The target is V-type ATP synthase subunit F from a Desulfurococcaceae archaeon.

Target sequence: MSRLPSKKDVVVIGDLSFINGFKLAGVRRFFEISEGENISELKKELGELLTKLYEDPSVGIIVIQYRFRDLIADKLQKMGREPLVVFVPSSKEASKIDVRDYYLRMIKSYLGVSIEV

Starting nanobody, numbered sequentially along the chain: EVQLLESGGGLVQPGGSLRLSCAASGRLSSDYAMGWFRQAPGKGREFVATINWKLRGLYYGDSVKGRFTISRDNSKNTAYLQMNSLRAEDTAVYYCAATDDDKDGEMKESEVNYWGQGTQVTVSS

This is the structural model for those sequences.
């Protein structure tokens, strides 16, 4: 991650294994999704959480485990450009050594667009 | 009322690890939050970490992020603070804190409803 918004948090949302992967990277704000949660309740809770985070001026980037994308797709269509929401596959979902390059390309593209416009 | 029972403090060398526990008893709801503050000699109380019971939100102070991990055991109403890569600057009395309501983000000292007695953590070679 070559450049991130200054002074703003990165928030990581996912199951325990996923969020643990980000703890050593210096992320300080997480939301853990528990196994076995009712899908309807999870969709509602994630929607409410996104609303709170979207309105929080201290949040710059929201990283969400990819497998939860479809639960919140409807909500995301109604949200603005900030904070940046990024879907990241878990290491298990990615299953390839190029997972890091995938995320770096996405972040670089975002930063390039934001800076050059 | 609610009582917080801390354990796990002690003397440890730099680079070492300790695990603090805080068991809550009394009339806690499922919506409470727990966390830790610390107070070094001659300084004010500093926020360390929070875990929100309802939303399972985890929040860390800048000075401990990446090194400390807060977690919980729902069946025991117990929060844990795993402290790794300890440094002399981590020397302090660590206080467990709880609020009656589940709170998002950083727990503020003024919002704390219940405090533990404190446990000493000393990082010295």
């Amino acid at each position: 991650m070559s450049r991130l918004p200054s002074k703003k948090d990165v928030v990581v949302i996912g199951d325990l294994s996923f969020i643990n992967g980000f703890k050593l990277a210096g992320v300080r704000r997480f939301f853990e999704i528990s196994e076995g949660e009712n899908i309807s309740e999870l969709k509602k809770e994630l929607g409410e959480l996104l609303t709170k985070l979207y309105e929080d001026p201290s949040v710059g980037i929201i990283v969400i485990q990819y497998r939860f994308r479809d639960l919140i797709a409807d909500k995301l269509q109604k949200m603005g450009r900030e904070p940046l929401v990024v879907f990241v596959p878990s290491s298990k979902e990615a299953s390839k050594i190029d997972v890091r390059d995938y995320y770096l390309r996405m972040i670089k593209s975002y930063l390039g667009v934001s800076i050059e416009v | 009322e609610v009582q917080l029972l801390e354990s796990g403090g002690g003397l440890v060398q730099p680079g070492g690890s300790l695990r603090l526990s805080c068991a809550a008893s009394g009339r806690l709801s499922s919506d409470y939050a727990m966390g830790w503050f610390r107070q070094a000699p001659g300084k004010g109380r500093e926020f360390v970490a929070t875990i929100n019971w309802k939303l399972r939100g985890l929040y860390y102070g800048d000075s401990v992020k990446g090194r400390f991990t807060i977690s919980r055991d729902n069946s025991k109403n117990t929060a844990y603070l795993q402290m790794n890569s300890l440094r002399a600057e981590d020397t302090a009395v660590y206080y467990c804190a709880a609020t009656d309501d589940d709170k998002d983000g950083e727990m503020k000292e003024s919002e704390v409803n219940y405090w533990g007695q404190g446990t000493q953590v000393t990082v010295s070679s």

All structures and outcomes here are computed predictions, untested by experiment.

## Variant 1: K108L

The K108L variant's predicted affinity for the target was essentially maintained. Neither lysine nor leucine made a lasting target contact from this spot in the binder's CDR3 loop, which probably explains why losing the charge mattered so little. The starting nanobody remained the working design.

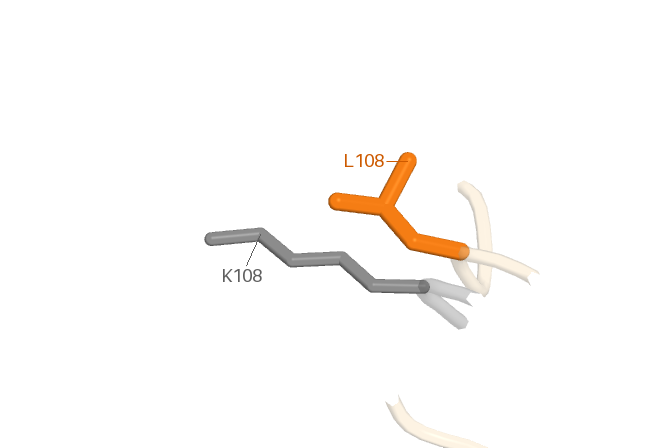
K108L, with no target residue near enough to draw; close-ups show old side chains in gray, new ones in orange and target residues in blue. Here and below, any dashes link polar atoms that lie close in one sampled model; some don't hold up in repeat predictions, and the text doesn't count them.

## Variant 2: G57D

G57D likely disfavored complex formation and was dropped. Gly57, in the binder's CDR2 loop, had grazed the target's Phe30 and Phe31, while the variant had no reliable modelled placement. A carboxylate may be poorly suited to those aromatic neighbors, or the loop may need glycine's flexibility.

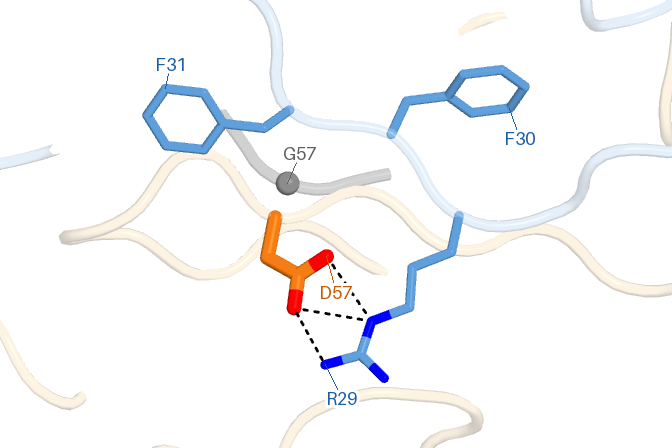
G57D beside target residues Arg29, Phe30 and Phe31.

## Variant 3: L58V and Y59R

According to the prediction, the L58V/Y59R variant bound worse than the working design. In CDR2, Leu58 had packed against the target's Phe30 and paired backbones with it, while Tyr59 hydrogen-bonded to target Arg28 and leaned on Arg29.

No dependable complex emerged after the change. Valine has less reach, and arginine brings positive charge toward two target arginines, so either could have hurt.

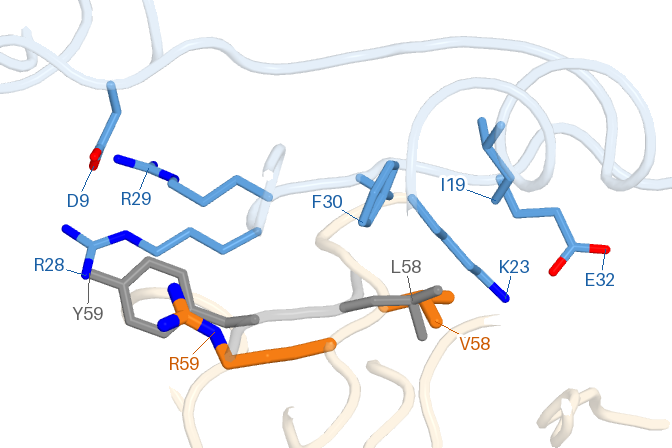
L58V and Y59R with target residues including Arg28, Arg29 and Phe30.

## Variant 4: R56D

R56D, when placed in the working design, shifted predicted binding unfavorably. Arg56 in CDR2 had rested against the target's Glu32, sharing a backbone hydrogen bond with it, and also hydrogen-bonded to target Ser34. Repulsion between aspartate and Glu32 is a plausible cause, though the variant's position was too uncertain to show it.

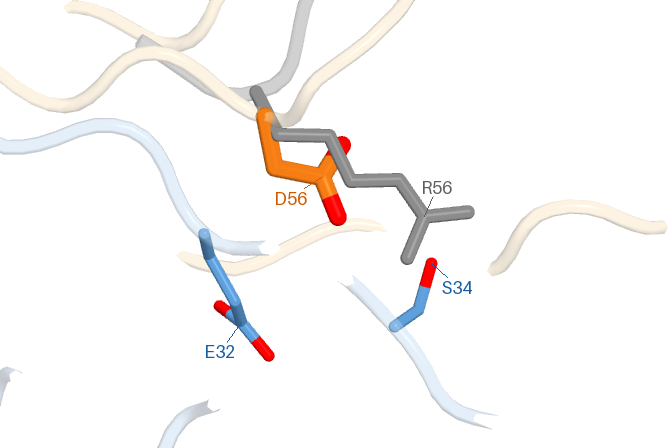
R56D beside target residues Glu32 and Ser34.

## Variant 5: R56A and L58I

The binding outlook for R56A with L58I was likely negative. Alanine removed most of the side chain that had met the target's Glu32, and isoleucine put a branch next to the backbone that had paired with target Phe30. With two mutations and no trustworthy arrangement of the complex, the cause stayed open.

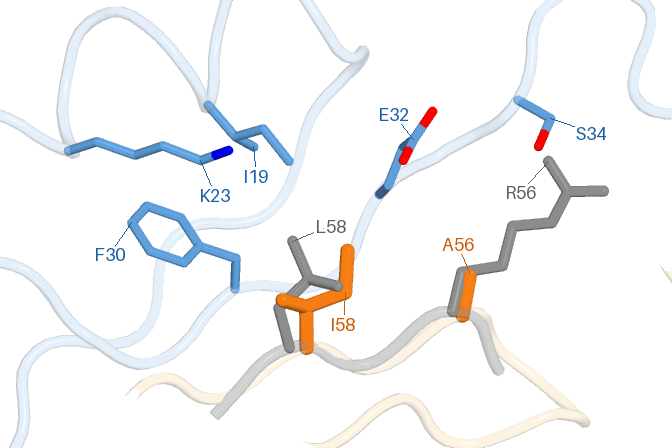
R56A and L58I with target residues including Phe30, Glu32 and Ser34.

## Variant 6: G57R and L58I

The G57R/L58I variant's computed affinity decreased. Glycine's light touch on the target's Phe30 and Phe31, and leucine's packing on Phe30, gave way to an uncertain binding mode. A long arginine may have crowded the paired backbones, but isoleucine could also have contributed.

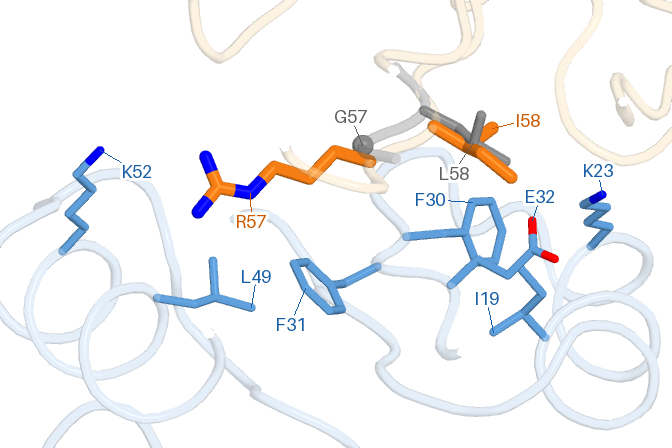
G57R and L58I with target residues including Phe30, Phe31 and Lys52.

## Variant 7: G57F and L58I

G57F with L58I likely disfavored complex formation. An aromatic ring might seem a good partner for the target's Phe30 and Phe31, which glycine only brushed, yet no convincing placement resulted. Space at binder position 57 may be limited, although L58I again clouded the comparison. The working design was still the starting sequence.

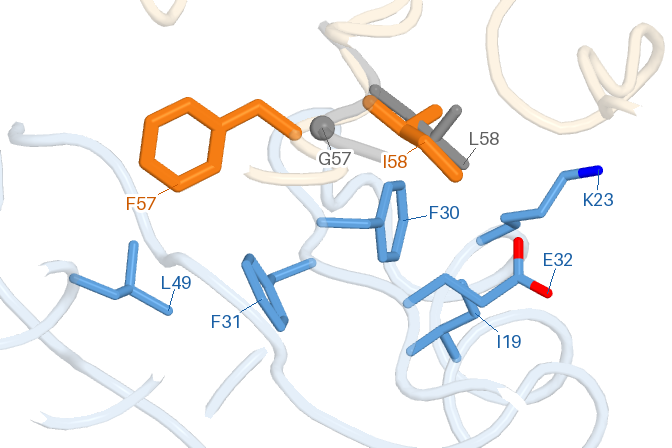
G57F and L58I with target residues including Phe30, Phe31 and Leu49.

## Variant 8: L55W and D104T

According to the prediction, the L55W/D104T variant bound far better than the working design. In CDR2, Leu55 had only skimmed the target's Phe31, Glu32 and Lys52. Trp55 settled against target Phe31, Glu48, Leu49 and Lys52, its broad ring spanning a strand and a helix.

In CDR3, Asp104 had formed a salt bridge with target Lys52. Thr104 instead packed against Phe31 and Lys52 and hydrogen-bonded to target Arg29, partly through its backbone. Together, the mutations seemed to cover this partly hydrophobic patch more fully, and both entered the working design.

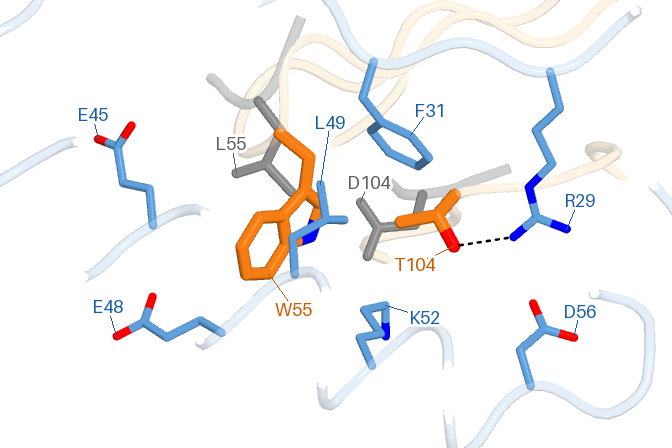
L55W and D104T with target residues including Arg29, Phe31, Glu48, Leu49 and Lys52.

## Variant 9: W55Y and T104P

W55Y and T104P, when placed in the new working design, shifted predicted binding sharply for the worse. Both original residues had packed against the target's Phe31 and Lys52, and the variant could not be positioned reliably. Tyrosine offers a smaller ring, and proline lacks threonine's hydroxyl and backbone NH, so both packing and hydrogen bonding may have suffered.

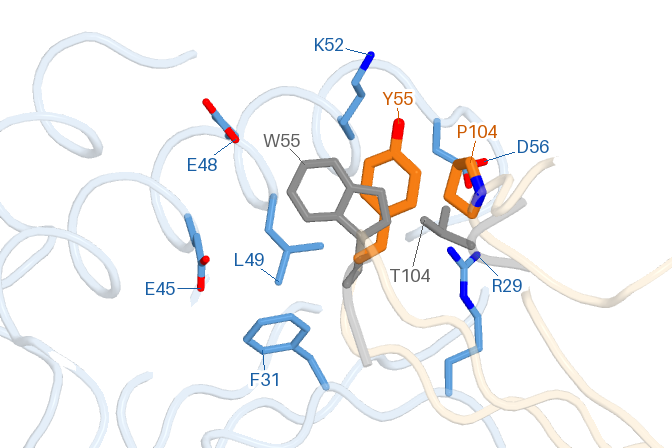
W55Y and T104P with target residues including Arg29, Phe31 and Lys52.

## Variant 10: G57R and G105A

The modelled binding outlook for G57R with G105A was strongly negative. The binder's Gly57 had lightly touched target Phe30 and Phe31, and Gly105 in CDR3 had just reached target Arg29. No credible complex was found without them. Either glycine might permit a close approach or a backbone shape that larger residues resist.

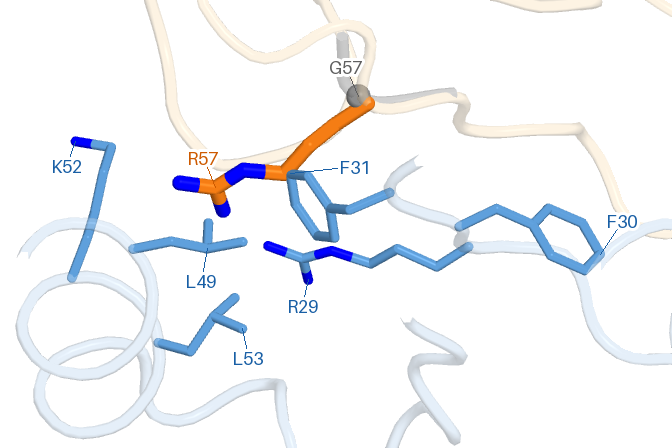
G57R, laid onto the earlier design's pose, with target residues including Phe30, Phe31 and Leu49.

## Variant 11: T99H and T104D

The T99H/T104D variant's predicted affinity fell steeply. CDR3 position 99 made no persistent target contact with either residue. Asp104 formed a salt bridge with the target's Arg29 and still met Phe31, but lost threonine's hydrogen bonds to Arg29 and its packing on Lys52. That may have been a poor trade, though histidine could also have disturbed the loop from within.

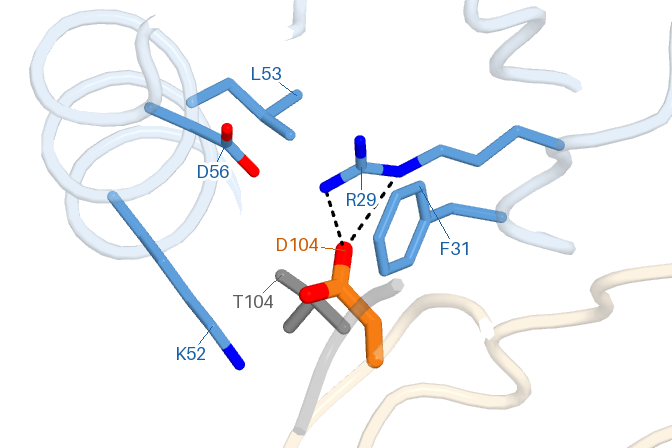
T104D with target residues including Arg29, Phe31 and Lys52.

## Variant 12: W55I

W55I likely disfavored complex formation. Isoleucine kept the contact with the target's Phe31 but no longer packed against Glu48, Leu49 or Lys52 on the helix. The binder's Asp62 also lost its packing against target Arg28. This single mutation suggested that tryptophan's breadth mattered beyond simply being hydrophobic.

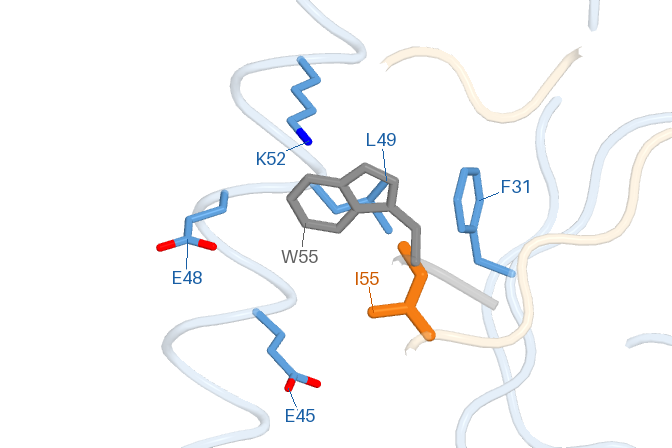
W55I with target residues including Phe31, Glu48, Leu49 and Lys52.

## Variant 13: T104P

The T104P variant was predicted to bind worse than the working design. Proline retained packing on the target's Phe31 and Lys52 and added Leu49, but gave up the hydrogen bonds to Arg29. Elsewhere, target Arg28 gained a salt bridge with binder Glu106 and lost packing with binder Asp62.

The new contacts apparently did not repay those losses. The drop was smaller than with W55Y/T104P, suggesting that tyrosine had carried a cost of its own.

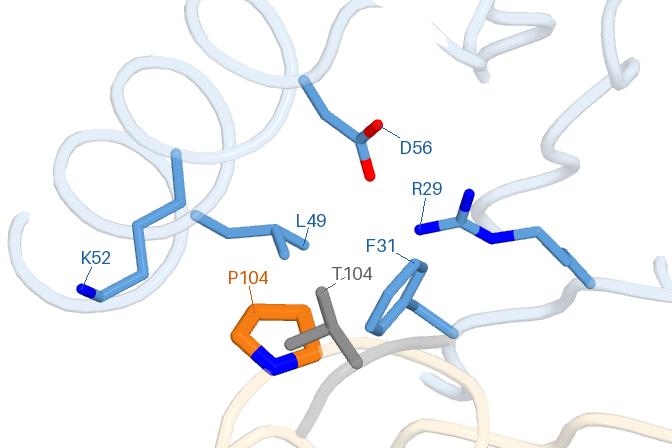
T104P with target residues including Arg29, Phe31, Leu49 and Lys52.

## Variant 14: L58M

L58M, when placed in the working design, shifted predicted binding favorably. Methionine made the same backbone hydrogen bond and packing contact with the target's Phe30 as leucine, so the contacts alone did not explain the gain. Its flexible, unbranched chain may fit the ring more comfortably. Met58 was carried forward.

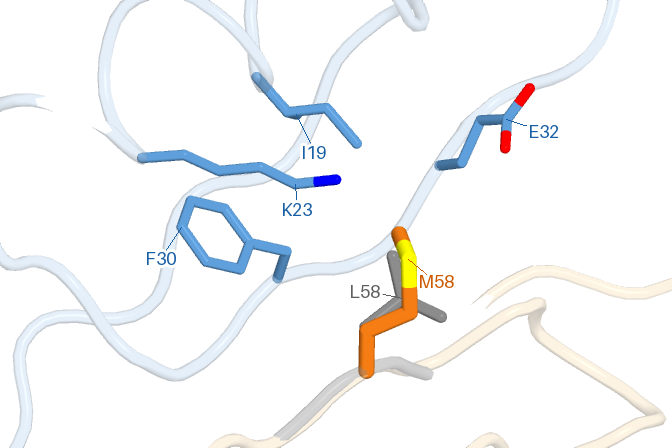
L58M beside target residues Ile19, Lys23, Phe30 and Glu32.

## Variant 15: K108L

The binding outlook for K108L in the updated design was likely neutral. As in the starting nanobody, neither side chain engaged the target consistently, and Lys108 stayed.

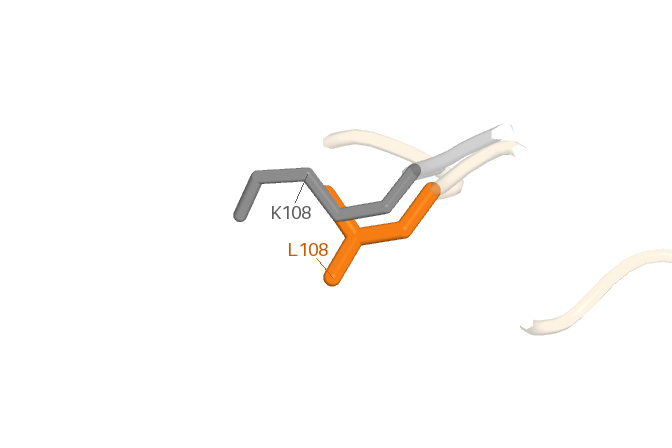
K108L, with no target residue close enough to draw.

## Variant 16: R56E and Y59D

The R56E/Y59D variant's expected affinity decreased. In the working design, Arg56 formed a salt bridge with the target's Glu32. Glu56 kept the backbone pairing and hydrogen-bonded to target Ser34, but set a negative charge beside Glu32, echoing the suspected problem with R56D.

Asp59 replaced tyrosine's hydrogen bond and packing on target Arg28 with a salt bridge, while still touching Arg29. The binder's Asp62 lost its own bridge to Arg28, so the new charge pair may have added little.

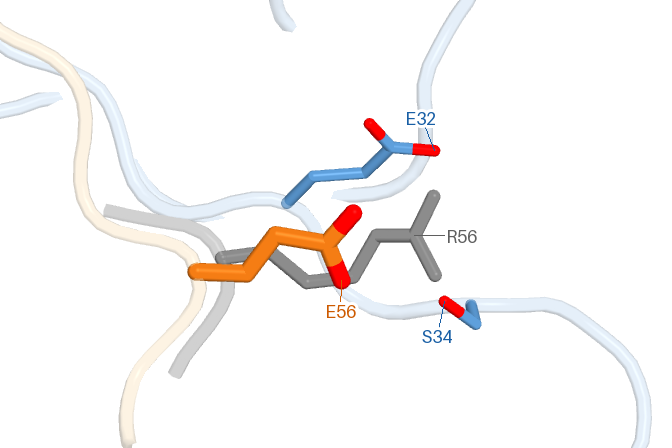
R56E beside target residues Glu32 and Ser34.

## Variant 17: K54R and Y59S

K54R with Y59S likely favored complex formation. In CDR2, Lys54 had scarcely reached the target's Glu48, whereas Arg54 formed salt bridges with both Glu45 and Glu48. Ser59 gave up tyrosine's hydrogen bond and packing, only grazing target Arg28 and Arg29.

Target Arg28 gained a backbone hydrogen bond with binder Tyr60 and swapped its salt bridge from binder Asp62 to Glu106. The binder's Thr104 kept only its backbone hydrogen bond to target Arg29. Arginine's reach toward the acidic pair is an appealing explanation, but neither mutation was tested alone. Both joined the working design.

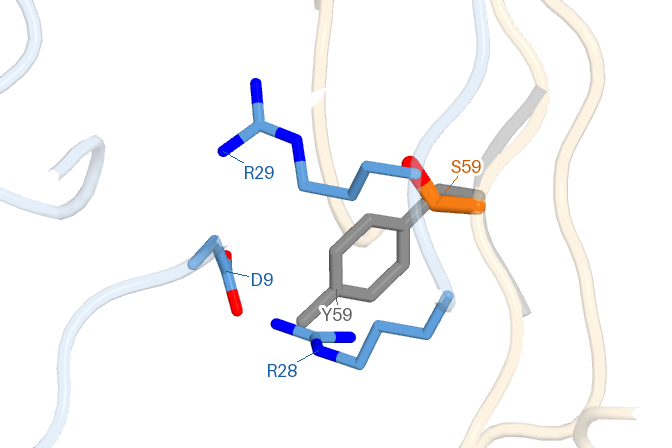
Y59S beside target residues Asp9, Arg28 and Arg29.

## Variant 18: E111D

According to the prediction, the E111D variant bound about as well as the working design. The mutation shortened a CDR3 side chain while preserving its charge, and neither version held a target contact. It was not kept.

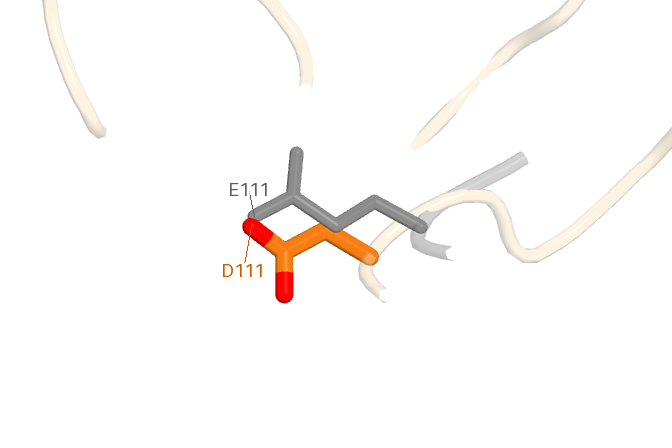
E111D, with no target residue close enough to draw.

## What the predictions favor

The best design was variant 17, carrying K54R, W55 from L55W, L58M, Y59S and D104T. Its predicted binding was far better than the starting nanobody's, with moderate confidence in the modelled interface.

Final sequence: EVQLLESGGGLVQPGGSLRLSCAASGRLSSDYAMGWFRQAPGKGREFVATINWRWRGMSYGDSVKGRFTISRDNSKNTAYLQMNSLRAEDTAVYYCAATDDDKTGEMKESEVNYWGQGTQVTVSS

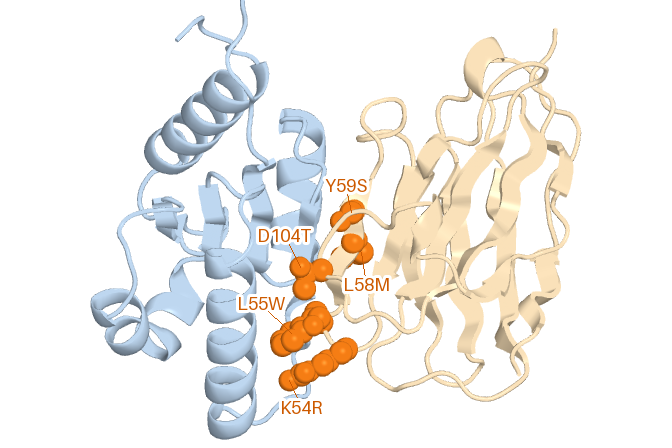
The final complex, with the target in pale blue, the binder in pale orange and side chains that differ from the start as orange spheres.

The predictions favor a binder that pairs its backbone at positions 56, 58 and 60 with the target's Glu32, Phe30 and Arg28. Along that stretch they prefer Arg56, a small Gly57 and a flexible Met58. Around the target's Phe31 and Lys52, they favor a broad tryptophan at binder position 55 and a threonine at 104 that can both pack and hydrogen-bond to target Arg29.

Complementary charges surround this core: binder Arg54 meets target Glu45 and Glu48, binder Asp102 meets Lys52, and binder Glu106 meets Arg28. Arg54 and Ser59 are supported only as a pair.

The predictions argue against acidic residues at binder position 56, smaller side chains at 55 and proline at 104. Every variant that replaced Gly57 or put valine or isoleucine at 58 also fared worse, although most carried a second mutation. The changes tried at 108 and 111, away from steady contact, made little difference.